The binder covers a largely helical surface and an adjoining loop on a DUF2533 family protein from Paenibacillus thalictri, possibly one domain of the full protein. This surface mixes hydrophobic patches with polar and charged side chains. All structures and binding effects are computed, and none has been measured.

Target sequence: MDVRQAITDHTKKMNQHLEQFVELDALREQAIEKAIASCKAGQPFTVDEINRYTQLINEHAKQGISPLRKFVSAQMVEEFASR

Starting antibody Fv: VH: QVQLQESGPGLVKPSETLSLTCAVSGYSITGLVNLGWIRQPPGKGLEWIGSIYGLRYTAYNPSLKSRVTISVDTSKNQFSLKLSSVTAADTAVYYCAGVTEDDRYRENWGQGTLVTVSS VL: QSVLTQPPSVSAAPGQKVTISCSGSSSIVPFTYISWYQQLPGTAPKKLIYDDSNRLSGIPDRFSGSKSGTSATLGITGLQTGDEADYYCGTIFINLGLVFGGGTKLEIK

Backbone model:
Amino acid sequence: MDVRQAITDHTKKMNQHLEQFVELDALREQAIEKAIASCKAGQPFTVDEINRYTQLINEHAKQGISPLRKFVSAQMVEEFASR
Amino acid sequence: QVQLQESGPGLVKPSETLSLTCAVSGYSITGLVNLGWIRQPPGKGLEWIGSIYGLRYTAYNPSLKSRVTISVDTSKNQFSLKLSSVTAADTAVYYCAGVTEDDRYRENWGQGTLVTVSS
Amino acid sequence: QSVLTQPPSVSAAPGQKVTISCSGSSSIVPFTYISWYQQLPGTAPKKLIYDDSNRLSGIPDRFSGSKSGTSATLGITGLQTGDEADYYCGTIFINLGLVFGGGTKLEIK
Repeated sequence: MDVRQAITDHTKKMNQHLEQFVELDALREQAIEKAIASCKAGQPFTVDEINRYTQLINEHAKQGISPLRKFVSAQMVEEFASR
Repeated sequence: QVQLQESGPGLVKPSETLSLTCAVSGYSITGLVNLGWIRQPPGKGLEWIGSIYGLRYTAYNPSLKSRVTISVDTSKNQFSLKLSSVTAADTAVYYCAGVTEDDRYRENWGQGTLVTVSS
Repeated sequence: QSVLTQPPSVSAAPGQKVTISCSGSSSIVPFTYISWYQQLPGTAPKKLIYDDSNRLSGIPDRFSGSKSGTSATLGITGLQTGDEADYYCGTIFINLGLVFGGGTKLEIK
């Protein structure tokens, strides 16, 4: 493997890492939207799905450089839904 | 250590393409996890234009996406911005910025370059 | 345009303190980490705070960040004339998009 192939493999790995983050983050965003919608409708909701994706995102960030997301409490959802 | 410097024409005619280059020194561009372009119209706030992550994944501001191309030339240790079909609304100071693998929380900004769009 | 809202300006005398708020009209502020930037006149922005409250090395501890409910806040104590600048909040949004607040001009009178 020459130097150009090693550089190309490095940037490909970085890109794949970030694409995986984007996928997890989209799933987290969908879970947030669901929780907010249920809260606004006066229905039971949980933050467990949101935080499962948050945990996966933050574990992913240990394997490469990608954004972190914060864990969400039910209070955060309630406060946002009442705005 | 790592330094970024914008260059390009300071005056661009309406309907033409704005083209800027960001030269990276003191660090290999292949070791930058995030490279981006940000602009600031005179007297106004910061507007993100777009970024390239891992030298391959591009993300663009949706309001500009149809007119923006960001590209990288690793052999020259440079990356560039092209913004097509410019108008007076595109007059701004343009900044490049980057994040190195070894200090992922520090953003390294260029000094900025004013581009005026005028006939 | 900006989904992050900041007051257009704040002012205070030297030695006093100020706070600058950053709030979102969407879900992004309460559910993402906020960064804060200082832009001195005629210069490029400089990141002060990342992940809501972590100072970058070399940033004085009189700059602090916090998140309360649906708002993020930059606090500056012991104001100096050299703190006169524009301040921005920012965050990494969906699809690795970067979003900035509209900016706040700090005047030291």

Numbering is sequential along each chain. Binder residues are marked VH or VL, and unmarked residues are the target's. VH lies along the helix from Ile7 to Val22, while VL covers the loop from Pro67 to Lys70 and the flanking helices. Each mutant is compared with the parent sequence, the best design up to that point.

## Mutant 1

VL Ile94Leu + VL Leu96Tyr sharply reduces predicted binding. In CDR-L3, VL Leu96 packs against the target's Leu18, Phe21, Val22 and Pro67. Tyrosine loses Val22, perhaps because its larger, polar-tipped ring fits this hydrophobic patch poorly. VL Leu94 settles against Glu29, which loses its hydrogen bond to VL Ser27. This pairing cannot separate the two effects.

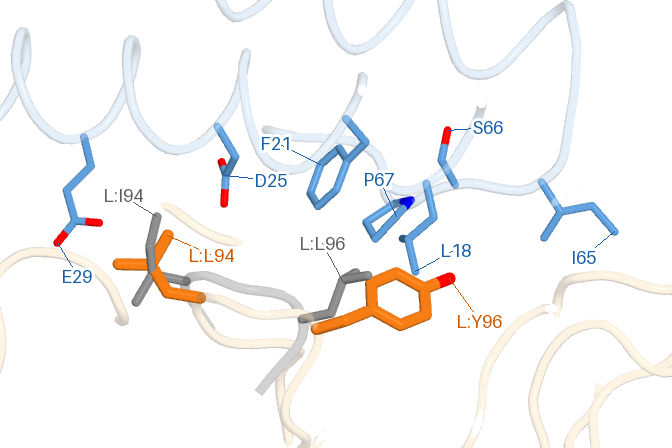
VL Ile94Leu + VL Leu96Tyr near Leu18, Phe21, Glu29 and Pro67, with old side chains gray, new ones orange and target residues blue. Throughout, dashed lines are the polar contacts of just the one model drawn; the discussion ignores those that don't recur across predictions.

## Mutant 2

Given VL Thr32Gly + VL Leu96Gln, the mutant is expected to fall far short of the parent sequence. No reliable binding arrangement emerges. VL Thr32 only grazes Arg69 and Lys70, but glycine could loosen CDR-L1, while glutamine would bring a polar amide to the hydrophobic patch. Either could contribute.

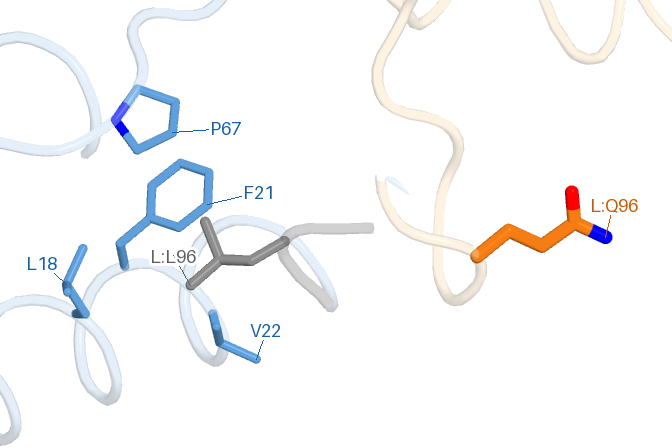
VL Leu96Gln, overlaid on the parent pose, beside Leu18, Phe21, Val22 and Pro67.

## Mutant 3

The computed result for VH Leu55Tyr + VL Phe31Lys is much weaker binding. Again the complex cannot be placed with confidence. VH Leu55 rests on Thr11, whereas VL Phe31 lies among Ile32, Ile36, Val72, Met76, Val77 and Phe80. A charge in that hydrophobic pocket is a plausible cause, though it is not tested alone.

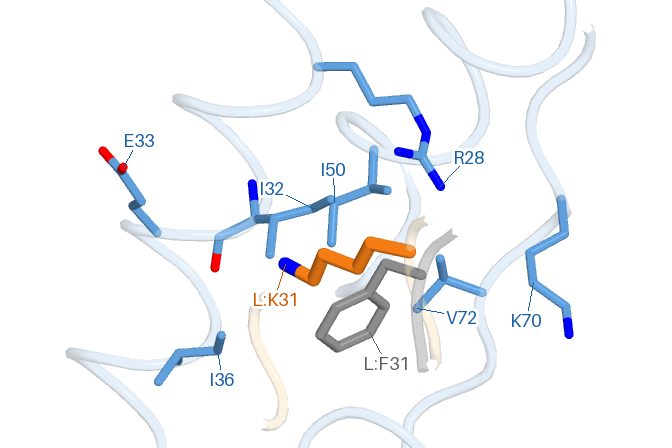
VL Phe31Lys, overlaid on the parent pose, near Arg28, Ile32, Ile36 and Val72.

## Mutant 4

VL Leu96Lys leads to a large loss of predicted affinity. Lysine gives up the leucine's hydrophobic packing for a salt bridge with Glu29, and the VL Ser27 hydrogen bond to Glu29 disappears. VL Ile94 moves onto Phe21 and Pro67, apparently without compensating. This single substitution suggests that the leucine's nonpolar fit is worth more than the charge pair.

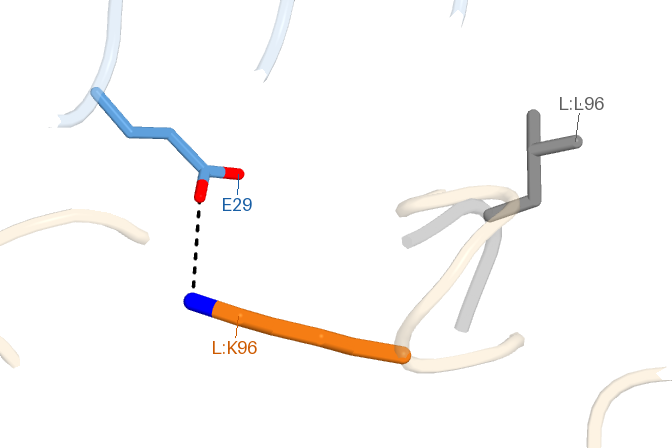
VL Leu96Lys and Glu29, with the parent binder overlaid on the new pose.

## Mutant 5

VH Arg56Glu ties with the parent sequence in predicted binding. Both side chains lie against Asn15 from CDR-H2, so the sign of the charge appears to matter little here. VL Pro30 loses its contact with Phe80 at no evident cost.

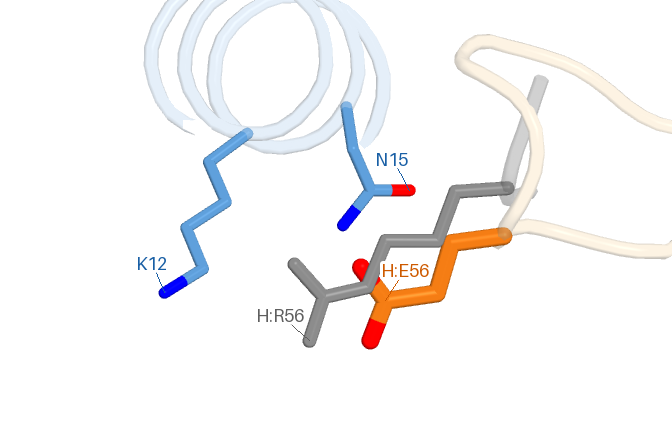
VH Arg56Glu beside Lys12 and Asn15.

## Mutant 6

VL Tyr33Pro + VL Phe93Ser cuts predicted binding severely. The model finds no dependable pose. In the parent, VL Tyr33 lies along Leu68, Arg69 and Lys70, while VL Phe93 only brushes Asp25 and Arg69. Proline may distort CDR-L1, and serine removes a ring that might support CDR-L3.

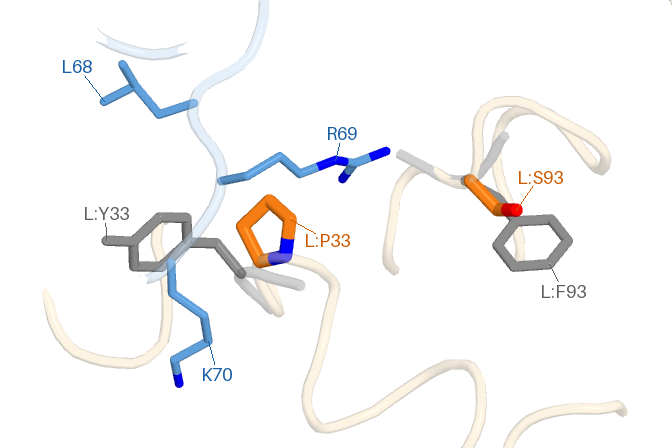
VL Tyr33Pro + VL Phe93Ser, overlaid on the parent pose, near Leu68, Arg69 and Lys70.

## Mutant 7

With VH Leu55Gly + VL Phe93His, the mutant is expected to bind about as well as the parent sequence. Glycine gives up the Thr11 contact, histidine stays at the fringe of the interface, and VL Ile94 gains contact with Ala26. Neither original side chain seems essential.

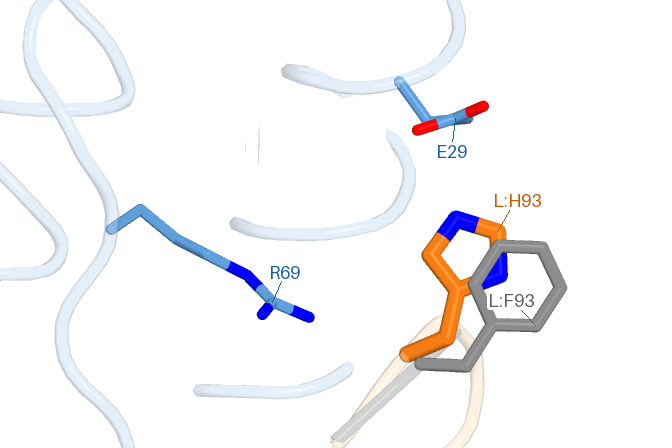
VL Phe93His near Glu29 and Arg69.

## Mutant 8

Far weaker binding is computed for VH Arg56Asn + VL Phe31Met. Methionine keeps the backbone hydrogen bond to Arg28 and still touches Ile32 and Val72, but loses Ile36, Met76, Val77 and Phe80. VH Asn56 draws away from Asn15, and VL Ser27 releases Glu29. Since VH position 56 tolerates glutamate, the underfilled pocket is the likelier cause: a flexible chain may not replace a broad ring.

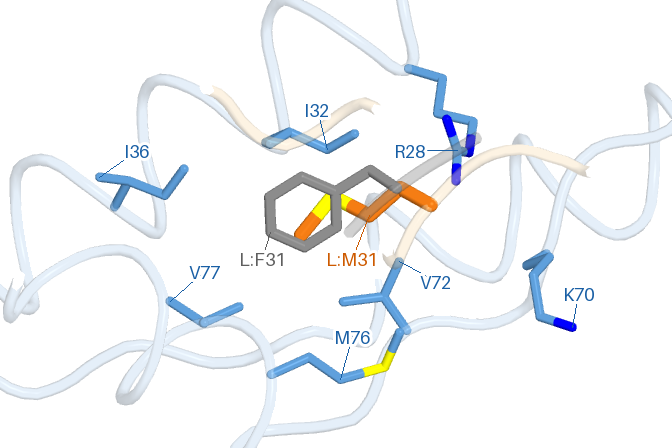
VL Phe31Met among Arg28, Ile32, Ile36, Val72, Met76 and Val77.

## Mutant 9

VH Tyr57Glu leaves predicted affinity roughly level. The backbone hydrogen bond to Asn15 survives, but packing against Glu19 and Val22 gives way to a like charge near Glu19. New hydrogen bonds from VH Arg104 to the Ala61 and Gly64 backbone, and from the VL Thr32 backbone to Lys70, may offset this.

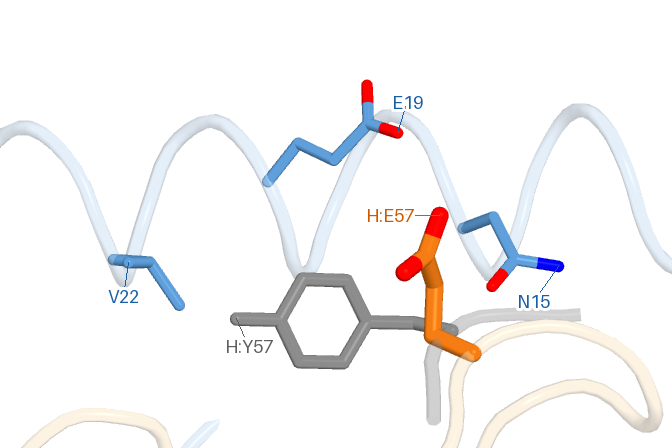
VH Tyr57Glu beside Asn15, Glu19 and Val22.

## Mutant 10

Between VH Arg56Glu + VL Ile94Leu and the parent sequence, predicted binding is about even. VH Glu56 only skims Asn15, VL Leu94 packs against Asp25 and Glu29, and VH Glu101 reaches Met14. The tolerance for VL Leu94 points to VL Leu96Tyr as the probable liability in mutant 1.

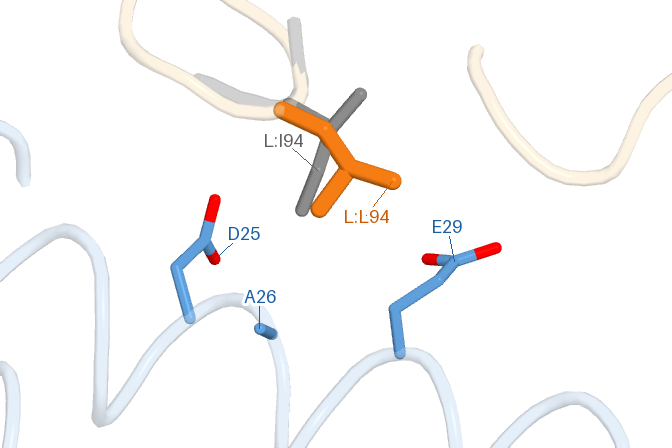
VL Ile94Leu beside Asp25, Ala26 and Glu29.

## Mutant 11

VH Arg56Tyr leaves predicted binding essentially as it is. The ring lies against Asn15 just as the arginine does, suggesting that this contact requires no particular chemistry.

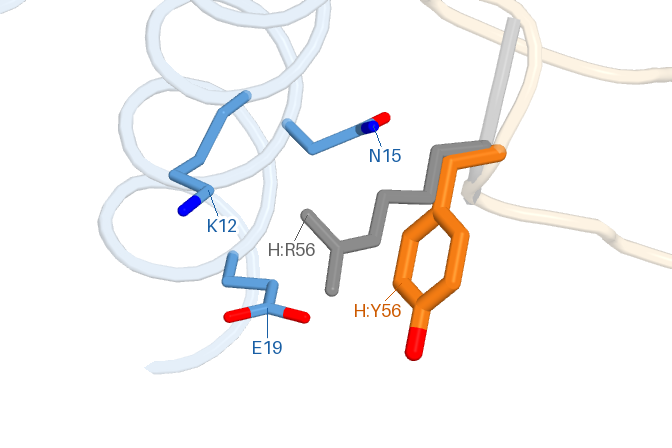
VH Arg56Tyr near Lys12, Asn15 and Glu19.

## Mutant 12

Given VH Arg104Ala, the mutant is expected to roughly match the parent sequence. Alanine still touches Ile65 from CDR-H3, so the arginine's length and charge seem to add little. The parent is still the starting design.

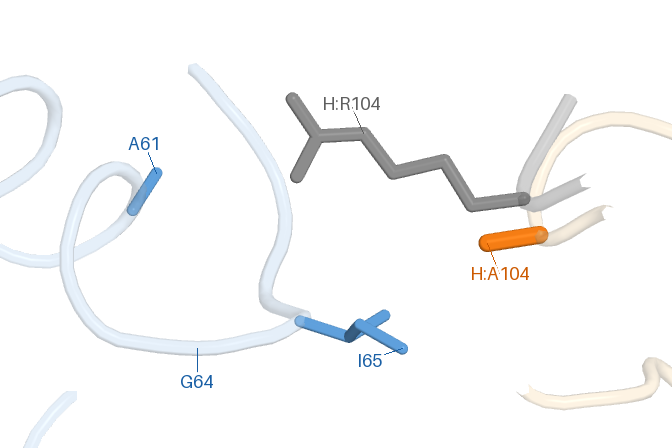
VH Arg104Ala near Ala61, Gly64 and Ile65.

## Mutant 13

Tighter binding is computed for VH Tyr57Ser. Serine trades the ring's packing against Glu19 and Val22 for hydrogen bonds with Asn15 and Glu19, and VH Tyr53 also bonds to Glu19. A small hydroxyl donor plausibly suits this polar stretch better than a bulky ring or an acid. This mutant becomes the parent sequence.

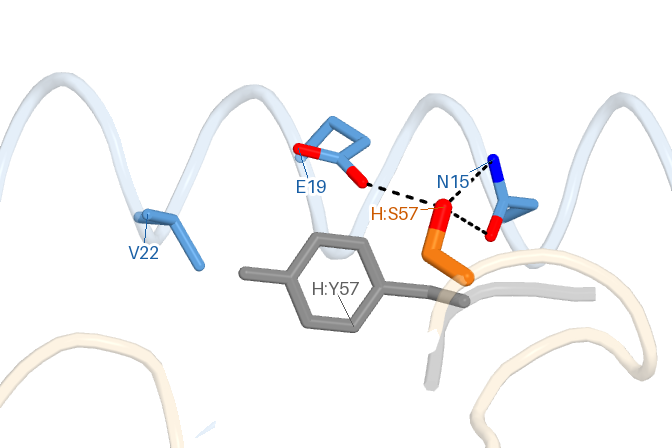
VH Tyr57Ser beside Asn15, Glu19 and Val22.

## Mutant 14

VH Arg56Gly + VL Asn95Gln yields about the same predicted affinity as the new parent. Glycine gives up the arginine's packing against Lys12 and Asn15, again suggesting a dispensable side chain. Either amide at VL position 95 hardly reaches Val22.

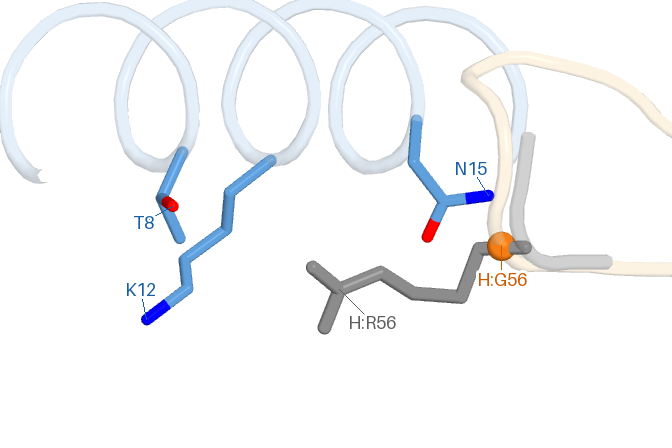
VH Arg56Gly near Thr8, Lys12 and Asn15.

## Mutant 15

Between VH Val33Gln and the parent sequence, the predicted advantage goes to the parent. From CDR-H1, glutamine keeps the valine's contact with Ile65, adds Met14 and hydrogen bonds to the Ile65 backbone. However, VH Tyr53 and VH Ser57 both lose their bonds to Glu19, and VL Thr70 loses one to Arg83. The longer side chain may shift the binder enough to cost more than it gains.

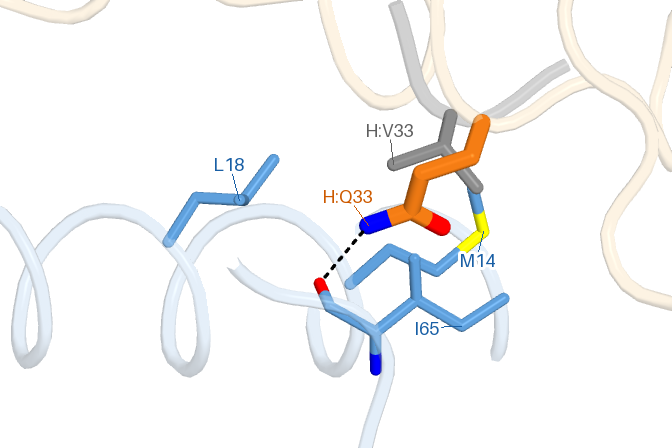
VH Val33Gln near Met14, Leu18 and Ile65.

## Mutant 16

VL Tyr33Leu + VL Ile92Asp makes little difference to predicted binding. Leucine keeps Leu68 and Lys70 but not Arg69. Aspartate loses the isoleucine's Pro67 packing and backbone bond to Arg69, and VL Leu96 also leaves Pro67. Possible compensation comes from VH Arg56 bonding to Thr11, VL Thr70 packing against Phe80 and Arg83, and VL Lys67 no longer sitting close to the like-charged Lys70.

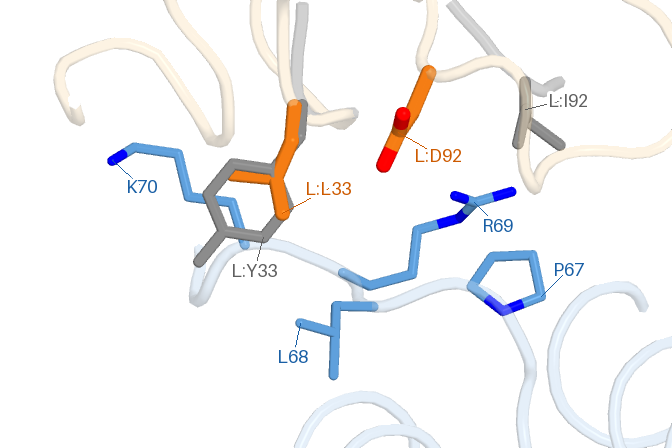
VL Tyr33Leu + VL Ile92Asp along Pro67, Leu68, Arg69 and Lys70.

## Mutant 17

With VH Arg106Phe + VL Thr32Leu, the mutant is expected to surpass the parent sequence. VL Leu32 packs against Arg69 as the threonine does, perhaps covering more of its aliphatic stem. Neither residue at VH position 106 makes lasting contact with the target, while VH Arg56 gains hydrogen bonds to Thr11 and the Thr8 backbone. These contacts do not clearly explain the gain, and neither substitution can be credited alone. Both are carried forward.

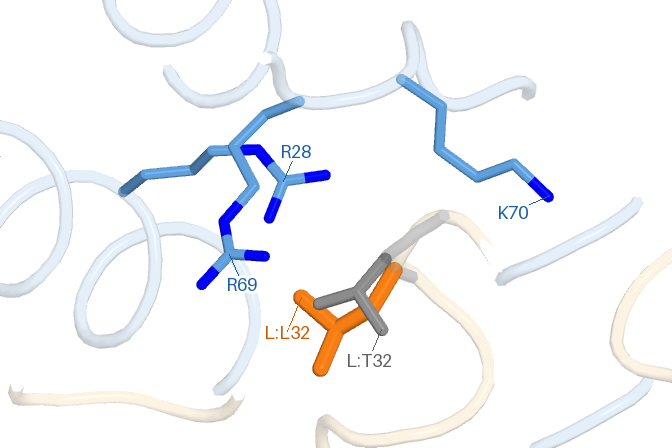
VL Thr32Leu near Arg28, Arg69 and Lys70.

## Final design and target preferences

The best design carries VH Tyr57Ser + VH Arg106Phe + VL Thr32Leu. Its interface is modelled with confidence, and its predicted binding is far better than that of the starting design.

Final sequence: VH: QVQLQESGPGLVKPSETLSLTCAVSGYSITGLVNLGWIRQPPGKGLEWIGSIYGLRSTAYNPSLKSRVTISVDTSKNQFSLKLSSVTAADTAVYYCAGVTEDDRYFENWGQGTLVTVSS VL: QSVLTQPPSVSAAPGQKVTISCSGSSSIVPFLYISWYQQLPGTAPKKLIYDDSNRLSGIPDRFSGSKSGTSATLGITGLQTGDEADYYCGTIFINLGLVFGGGTKLEIK

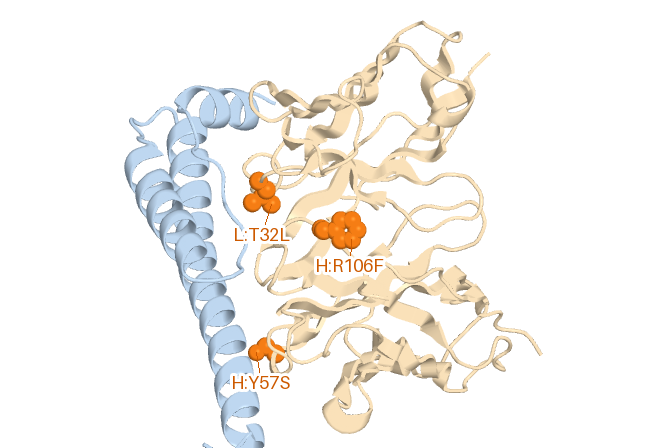
The final complex, with the target pale blue, the binder pale orange and side chains that differ from the start as orange spheres.

The predictions favor two hydrophobic anchors: phenylalanine at VL position 31, in the pocket lined by Ile32, Ile36, Val72, Met76, Val77 and Phe80, and leucine at VL position 96, against Leu18, Phe21, Val22 and Pro67. Every mutant altering either fares much worse, although only VL Leu96Lys is tested alone. Charged or polar replacements are best avoided at both, and even methionine appears inadequate for the pocket.

On the polar face, the predictions favor serine at VH position 57, bonding to Asn15 and Glu19 alongside VH Tyr53, and compact valine over glutamine at VH position 33. Along the target loop, they favor leucine at VL position 32, as tested together with VH Phe106. Tyrosine or leucine appears acceptable at VL position 33, while glycine at VL 32 and proline at VL 33 remain suspect. VH positions 55, 56 and 104 and VL positions 92 to 95 accept at least some change. A new salt bridge or hydrogen bond is not favored when it comes at the expense of an anchor or the bonds to Glu19.